# Fitting an antibody to a helical face of glutaredoxin

The surface covered here centers on one helix of a glutaredoxin from Roseateles, together with neighboring loops and a short stretch of strand. It presents a mix of aromatic, basic and small polar side chains to the binder, an antibody Fv. All structures and binding effects below are computational estimates, and only experiments could confirm them.

Target sequence: MNTFRKTWLPLIVVAALAWGAAWGLRSWQAADQASRLQAAVKPGDIVMLSSTTCYFCAKARSWLNAHAVPHRECFIETDAACLAQFQALQAQGTPTFVVRGRRVVGFDREAILAALEP

Starting antibody: VH: EVQLVQSGAEVKKPGASVKVSCKASGYTSTQYFWYWVRQAPGQGLEWIGEIYNKDGDTNFNEKFKSRATLTVDTSTSTAYLELSSLRSEDTAVYYCARHDFEPYWGQGTLVTVSS VL: DIQMTQSPSSLSASVGDRVTITCKASQNIYGHLAWFQQKPGKAPKGLIRSGDILESGVPSRFSGSGSGTDFTLTISSLQPEDFATYYCQQYYDDPDTFGQGTKVEIK

Co-folded model of the target and the binder:
Amino acid sequence: MNTFRKTWLPLIVVAALAWGAAWGLRSWQAADQASRLQAAVKPGDIVMLSSTTCYFCAKARSWLNAHAVPHRECFIETDAACLAQFQALQAQGTPTFVVRGRRVVGFDREAILAALEP
Amino acid sequence: EVQLVQSGAEVKKPGASVKVSCKASGYTSTQYFWYWVRQAPGQGLEWIGEIYNKDGDTNFNEKFKSRATLTVDTSTSTAYLELSSLRSEDTAVYYCARHDFEPYWGQGTLVTVSS
Amino acid sequence: DIQMTQSPSSLSASVGDRVTITCKASQNIYGHLAWFQQKPGKAPKGLIRSGDILESGVPSRFSGSGSGTDFTLTISSLQPEDFATYYCQQYYDDPDTFGQGTKVEIK
Repeated sequence: MNTFRKTWLPLIVVAALAWGAAWGLRSWQAADQASRLQAAVKPGDIVMLSSTTCYFCAKARSWLNAHAVPHRECFIETDAACLAQFQALQAQGTPTFVVRGRRVVGFDREAILAALEP
Repeated sequence: EVQLVQSGAEVKKPGASVKVSCKASGYTSTQYFWYWVRQAPGQGLEWIGEIYNKDGDTNFNEKFKSRATLTVDTSTSTAYLELSSLRSEDTAVYYCARHDFEPYWGQGTLVTVSS
Repeated sequence: DIQMTQSPSSLSASVGDRVTITCKASQNIYGHLAWFQQKPGKAPKGLIRSGDILESGVPSRFSGSGSGTDFTLTISSLQPEDFATYYCQQYYDDPDTFGQGTKVEIK
């Protein structure tokens, strides 16, 4: 136990504390991000141009709903105005977001947050 | 060909933790979600949660949120589910899955929790 | 959470029969529905995604239909290898939820 306690136990304790601190910081940052989104977002600020067969569209929806972020979603397969907007933006795929008039390609949470800033 | 290979069966006592691994091979995509689902004996399927490999973000069924941890090691293409504070009701086959464009499931890992 | 109600819970049918299984969501899921087949001791196998898109390698006797809240899996001519339990799953919004399953037995 002497060599193990002197060599490995302090390293194990430091690693556990560092891991715990990193996890705690990440959790706090995610909650802060969500709170700022809810405070900043107004009706009409976020429009998702979506597709019924789109994998990441479902994930984007789940993220917005999980954080109670107001948004509008339309499906290019069934909504002619949605398709027209998708084409006018020259979007290459779904999801494509319009965030306060700014185009965000794909499910990019950092880009969505950045587009919400004045 | 995509394959998901899970770690072997485990027997645990109540109060312990279990960590199940799921290794993927044959994928070409670099951005995907891992899902974990379980099936108690004679029961249906229950979604546990998901993790996005790009940023490690997770979302959980509220039932498991306090006890489940999901991680991904992108260098080995391996996802991990850790479930703590095990109870006898946690006895189930645990599956990993990826649903990007074809639903691929691991072979399942039986976790038995008994005193 | 979006609840998925599947019916019937079990059925018995003969080889060659047309079999239908229904799945009802508690809200509109905009076609985000998958069907799975599970044989005893095996992992689930994907059959249908997006309500009506057949997965690769799945026989054409399987088809999916429906929209909104009501979805149907159809096996046009039941084969002996189709003896299994079938599940629907919604993936429109987290948490993903499953129907309780339909056990198909061959007479």

Numbering runs sequentially along each chain. Antibody residues are marked heavy or light, and all others belong to the target. Each variant is built from the best design so far and compared with it.

## 1. Light I53Y/D94I

Light Ile53, in CDR-L2, grazes Thr53. Light Asp94, in CDR-L3, forms a salt bridge with Lys59 and hydrogen bonds with Ser62.

The predicted effect is strongly negative, and no reliable pose emerges. Isoleucine cannot make aspartate's polar side-chain contacts, but the bulkier residue at light 53 could also be responsible.

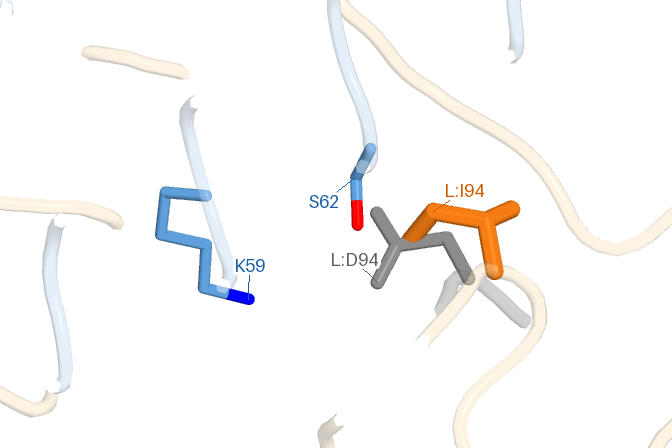
Light D94I near Lys59 and Ser62, with the old side chain gray, the new one orange and target residues blue. In every panel, a dashed line is a polar contact in that particular model; the text counts only contacts that most of the models share.

## 2. Light Y91R/Y92L

In CDR-L3, light Tyr91 brushes Ala58, while light Tyr92 lies against Arg61 and makes a backbone hydrogen bond with it.

This variant is predicted to bind worse, and its placement is uncertain. Losing two rings while adding positive charge near a basic helix may be unfavorable.

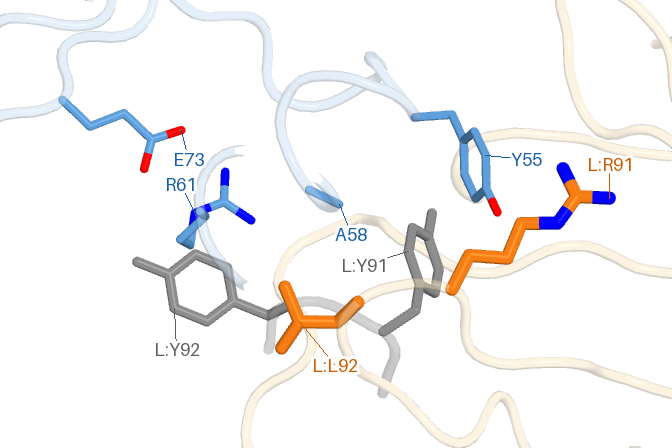
Light Y91R/Y92L with Tyr55, Ala58, Arg61 and Glu73.

## 3. Heavy Y32L, light Y92I

Heavy Tyr32, in CDR-H1, has no lasting target contact. Light Tyr92 rests against Arg61.

The result is a large predicted loss, with no dependable pose. A branched side chain may cover arginine less well than a flat ring, though the heavy swap could matter indirectly.

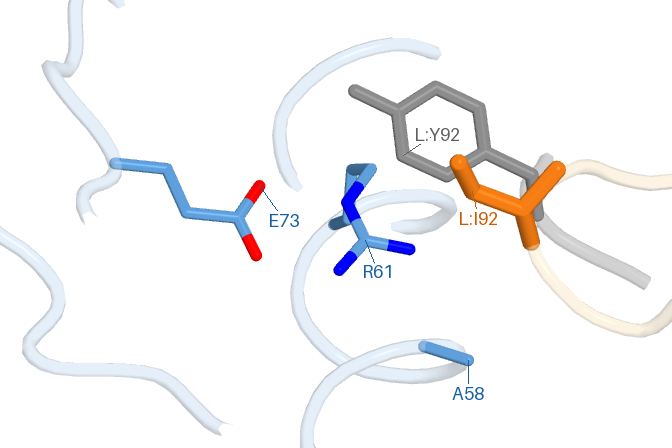
Light Y92I with Ala58, Arg61 and Glu73.

## 4. Heavy F33L/G56D

Heavy Phe33, in CDR-H1, nestles against Tyr55, Phe56 and Lys59. Heavy Gly56, in CDR-H2, just reaches Arg26.

The pair is expected to hurt, and the complex cannot be modelled with confidence. Leucine may fill the aromatic patch poorly, or the loop may need glycine's flexibility. The starting design remains the best so far.

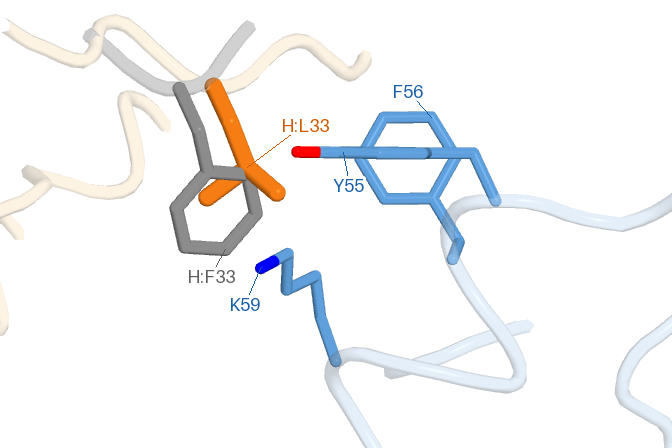
Heavy F33L with Tyr55, Phe56 and Lys59.

## 5. Light H32F/Y92W

Light His32, in CDR-L1, touches Thr52, and light Tyr92 meets Arg61.

These swaps are expected to enhance affinity, and both are carried forward. Light Phe32 keeps Thr52 and adds Ala58 and Phe75. Light Trp92 retains the Arg61 contacts and also reaches Phe75. The two rings probably bury more nonpolar surface, although their shares of the gain cannot be separated.

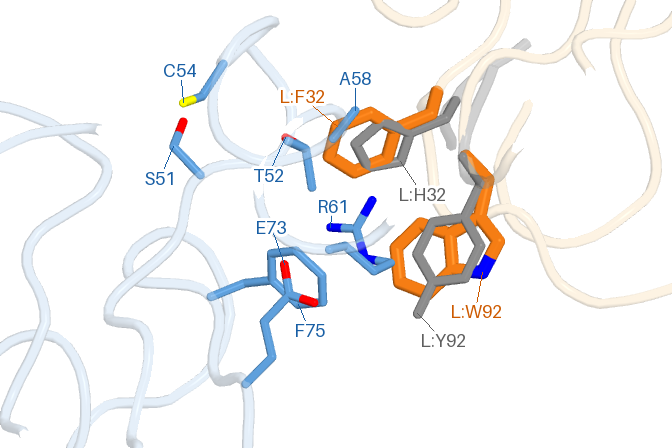
Light H32F/Y92W with Thr52, Ala58, Arg61 and Phe75.

## 6. Light Y30R/Y91E

Light Tyr30, in CDR-L1, leans on Phe75. Light Tyr91 now skims Tyr55 and Ala58.

Predicted binding is essentially unchanged, so neither swap is kept. Light Arg30 still meets Phe75, and light Glu91 grazes Ala58. Neither position seems to require a ring, unless opposing effects cancel.

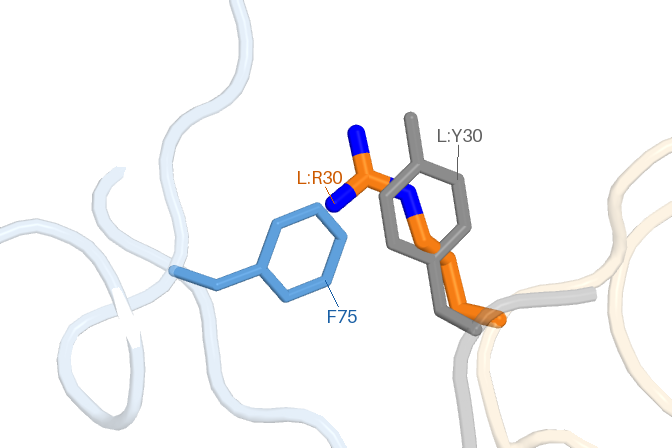
Light Y30R beside Phe75.

## 7. Heavy F33L, light D94N

Heavy Phe33 now contacts Phe56, Lys59 and Phe107. Light Asp94 pairs with Lys59 and touches Ser62.

The variant is predicted to bind much worse and has no trustworthy pose. Both variants with heavy Leu33 fare poorly, suggesting that the ring matters, but neutralizing light 94 may contribute here.

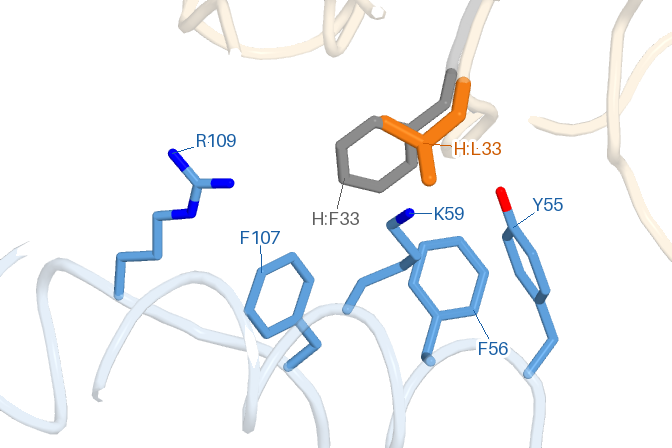
Heavy F33L, laid onto the earlier design's pose, with Tyr55, Phe56, Lys59 and Phe107.

## 8. Heavy D55F, light D93H

Heavy Asp55, in CDR-H2, forms a salt bridge with Arg109. Light Asp93, in CDR-L3, hydrogen bonds to Ser62 and Asn65.

A large predicted loss follows, with the binding geometry unresolved. Replacing two small acids with rings plausibly disrupts polar contacts on both chains.

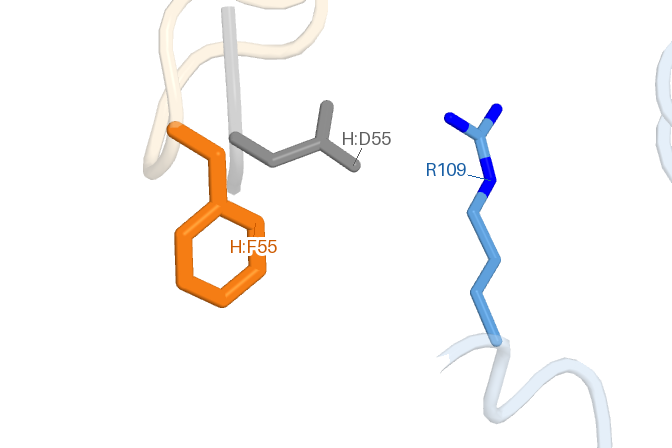
Heavy D55F, laid onto the earlier design's pose, beside Arg109.

## 9. Heavy H99Q, light D94Y

Heavy His99, in CDR-H3, sits against Tyr55. Light Asp94 still engages Lys59 and Ser62.

The predicted effect is positive, making this the best design so far. Heavy Gln99 keeps the Tyr55 contact, light Tyr94 lies against Ser62, and light Phe32 gains Arg61. The salt bridge from light 94 is gone, so it appears dispensable. A broad ring may compensate where isoleucine and asparagine might not, but the heavy swap could also supply the gain.

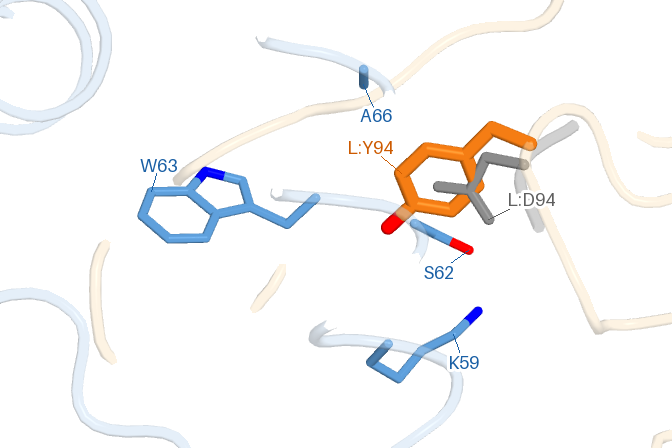
Light D94Y, with the old binder laid onto the new pose, near Lys59, Ser62, Trp63 and Ala66.

## 10. Heavy D55Q, light W92Y

Heavy Asp55 pairs with Arg109. Light Trp92 spans Arg61 and Phe75, with backbone hydrogen bonds to Arg61 and Ser62.

Together the swaps are expected to reduce affinity. Heavy Gln55 offers Arg109 only a hydrogen bond, and light Tyr92 loses Phe75, while the Ser62 backbone bond passes to light Tyr94. Either the missing charge or the smaller ring could explain the drop.

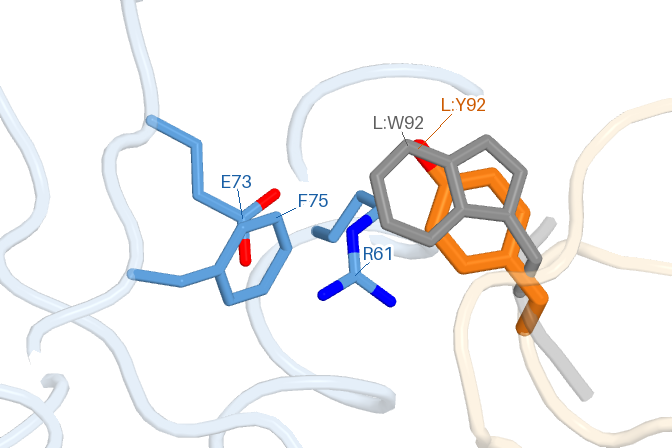
Light W92Y with Arg61, Glu73 and Phe75.

## 11. Heavy F33Y, light S50D

Heavy Phe33 touches Phe56 and Lys59. Light Ser50, in CDR-L2, touches Thr53.

This pair is expected to hurt considerably. Heavy Tyr33 keeps its neighbors and adds Tyr55, light Asp50 stays against Thr53, and light Tyr91 loses Tyr55. These small shifts do not explain the size of the loss. Burying a hydroxyl or a charge without a partner is one possibility.

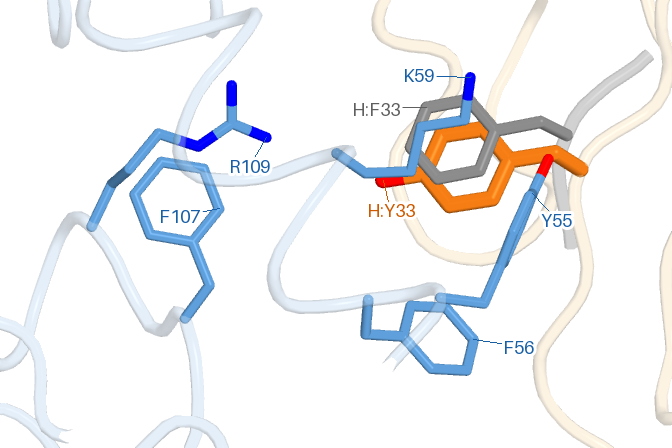
Heavy F33Y with Tyr55, Phe56, Lys59 and Phe107.

## 12. Heavy D57Y, light D93Q

Heavy Asp57, in CDR-H2, makes a salt bridge with Arg109 and a hydrogen bond with Trp63. Light Asp93 hydrogen bonds to Asn65.

The predicted effect is negative. Heavy Tyr57 rests against Trp63 and Arg109 without those bonds, and light Gln93 only brushes Ser62. Heavy Tyr52 gains a hydrogen bond to the Phe107 backbone, while light Phe32 loses Arg61. The new contacts apparently cannot make up for what the aspartates provide.

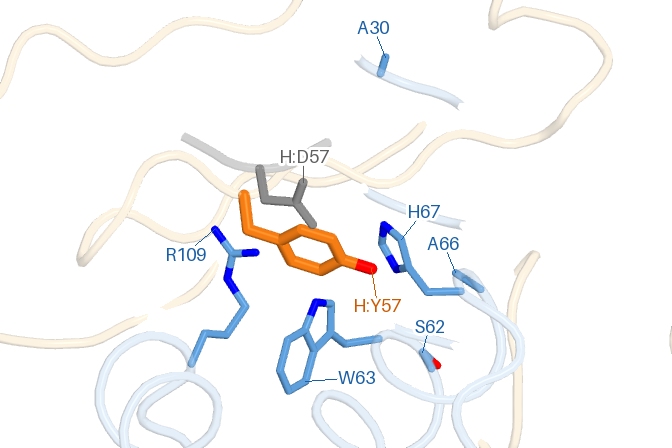
Heavy D57Y with Trp63, Ala66, His67 and Arg109.

## 13. Light W92Q/D93N

Light Trp92 covers Arg61 and Phe75, next to the bond between light Asp93 and Asn65.

The outcome is a predicted loss. Light Gln92 adds a hydrogen bond to Arg61 but gives up Phe75, and light Asn93 makes only glancing contacts. Asparagine matches aspartate in size, so charge or hydrogen-bonding pattern may matter here, alongside the lost ring.

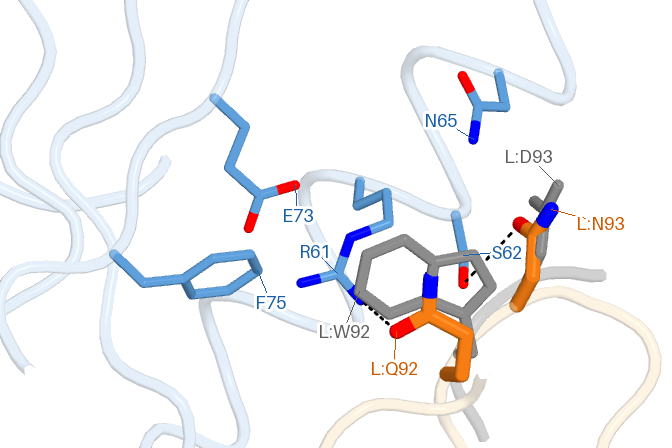
Light W92Q/D93N with Arg61, Ser62, Asn65 and Phe75.

## 14. Light F32H/W92Y

Light Phe32 contacts Thr52, Ala58, Arg61 and Phe75, sharing the last two with light Trp92. These swaps restore the starting residues.

The reversal is expected to reduce affinity sharply. Light His32 keeps only Thr52 and Ala58, and light Tyr92 only Arg61. Neither reaches Phe75, which supports the idea that covering it helps.

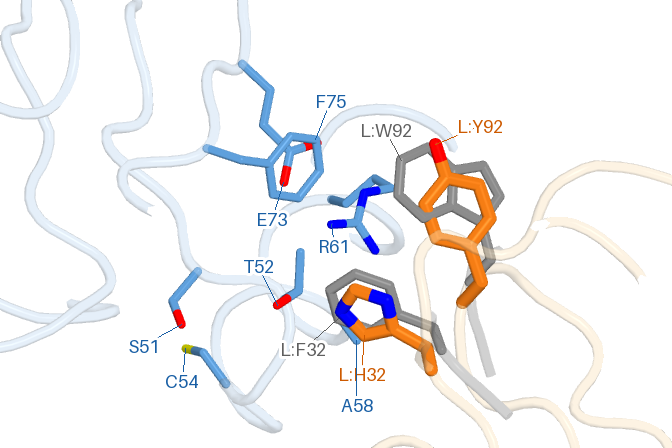
Light F32H/W92Y with Thr52, Ala58, Arg61 and Phe75.

## 15. Light Y30K/D96Y

Light Tyr30 lies against Phe75, and light Asp96, in CDR-L3, makes marginal contact with Lys59.

This variant is predicted to bind better and becomes the best design so far. Light Lys30 preserves the Phe75 contact. Light Tyr96 settles against Lys59 and hydrogen bonds to Ser62, although heavy Glu50 loses packing with Lys59 and light Tyr91 with Tyr55. The tyrosine's reach plausibly helps, but the lysine may contribute too.

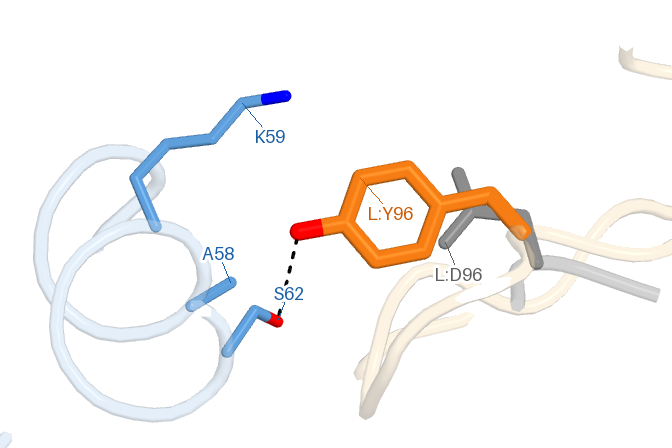
Light D96Y with Ala58, Lys59 and Ser62.

## 16. Heavy D57W, light G31Q

Heavy Asp57 pairs with Arg109, while light Gly31, in CDR-L1, skims Thr52.

The predicted effect is strongly negative. Heavy Trp57 contacts Trp63, Phe107 and Arg109, and light Gln31 presses against Thr52. Among other shifts, the salt bridge disappears and light Tyr96 loses its bond to Ser62. As with tyrosine, a ring at heavy 57 seems a poor trade for charge, though replacing the glycine may also strain its loop.

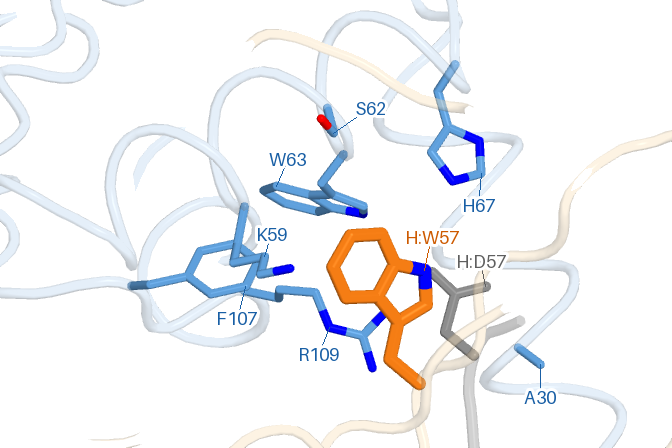
Heavy D57W with Trp63, His67, Phe107 and Arg109.

## 17. Light D93Q/Y96T

Light Asp93 bonds to Asn65, and light Tyr96 engages Lys59 and Ser62.

These swaps are expected to hurt. Light Gln93 again only grazes Ser62, and light Thr96 makes no persistent contact, probably because it is too short. Both positions lose their hydrogen bonds to the helix.

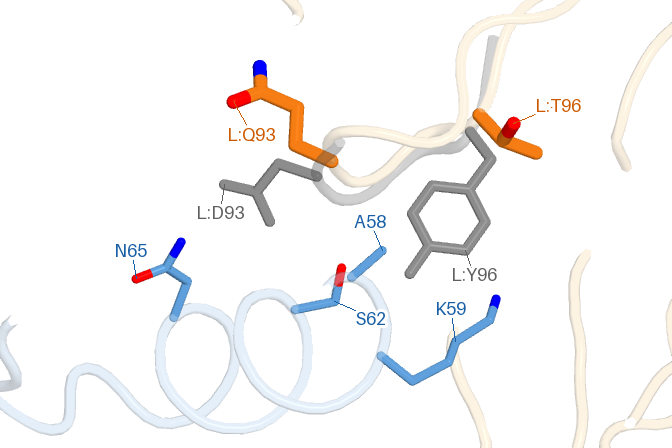
Light D93Q/Y96T with Ala58, Lys59, Ser62 and Asn65.

## 18. Heavy Q99H, light Y96D

Heavy Gln99 touches Tyr55, and light Tyr96 spans Lys59 and Ser62. Both return to their starting identities.

The variant is predicted to bind worse. Heavy His99 still meets Tyr55, but light Asp96 scarcely reaches Lys59 and loses Ser62. The contacts point to light 96, though no variant changes it alone.

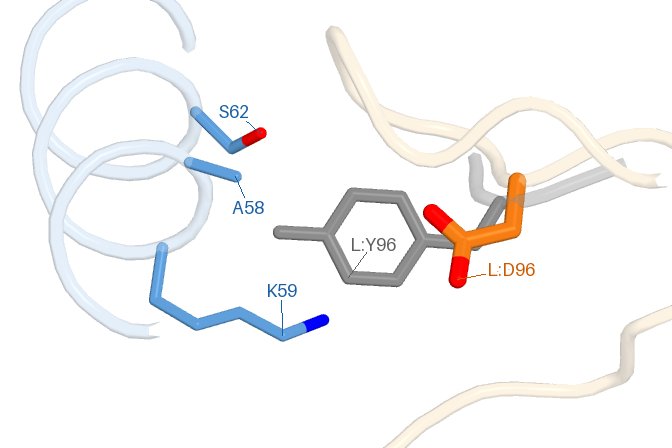
Light Y96D with Ala58, Lys59 and Ser62.

## The resulting design

Variant 15 is the best overall, combining heavy H99Q with light Y30K/H32F/Y92W/D94Y/D96Y. It is predicted to bind far better than the starting antibody, and its interface is modelled with confidence.

Final antibody: VH: EVQLVQSGAEVKKPGASVKVSCKASGYTSTQYFWYWVRQAPGQGLEWIGEIYNKDGDTNFNEKFKSRATLTVDTSTSTAYLELSSLRSEDTAVYYCARQDFEPYWGQGTLVTVSS VL: DIQMTQSPSSLSASVGDRVTITCKASQNIKGFLAWFQQKPGKAPKGLIRSGDILESGVPSRFSGSGSGTDFTLTISSLQPEDFATYYCQQYWDYPYTFGQGTKVEIK

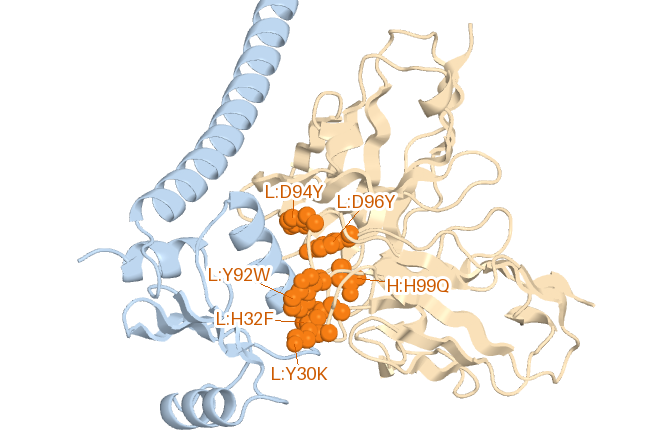
The final complex, with the target pale blue, the binder pale orange and side chains that differ from the start as orange spheres.

## What this target wants

The predictions favor aromatic coverage from the light chain. Light Phe32 and Trp92 share Arg61 and Phe75, light Tyr94 lies over Ser62 and Ala66, and light Tyr96 reaches Lys59 and Ser62. Light 30 seems more tolerant, contacting Phe75 as tyrosine, arginine or lysine. On the heavy chain, phenylalanine is favored at 33, against Phe56 and Lys59, and Gln99 meets Tyr55.

The predictions also favor acids in specific places: heavy Asp55 and Asp57 at Arg109, and light Asp93 at Asn65. Heavy Glu50, never varied, keeps a salt bridge with Lys59, whereas the acids at light 94 and 96 appear replaceable.

The computed results argue against shrinking the rings at light 92 or 96, putting leucine or tyrosine at heavy 33, and trading the favored aspartates for rings or amides. Because every variant carries two swaps, these preferences for individual positions remain inferences.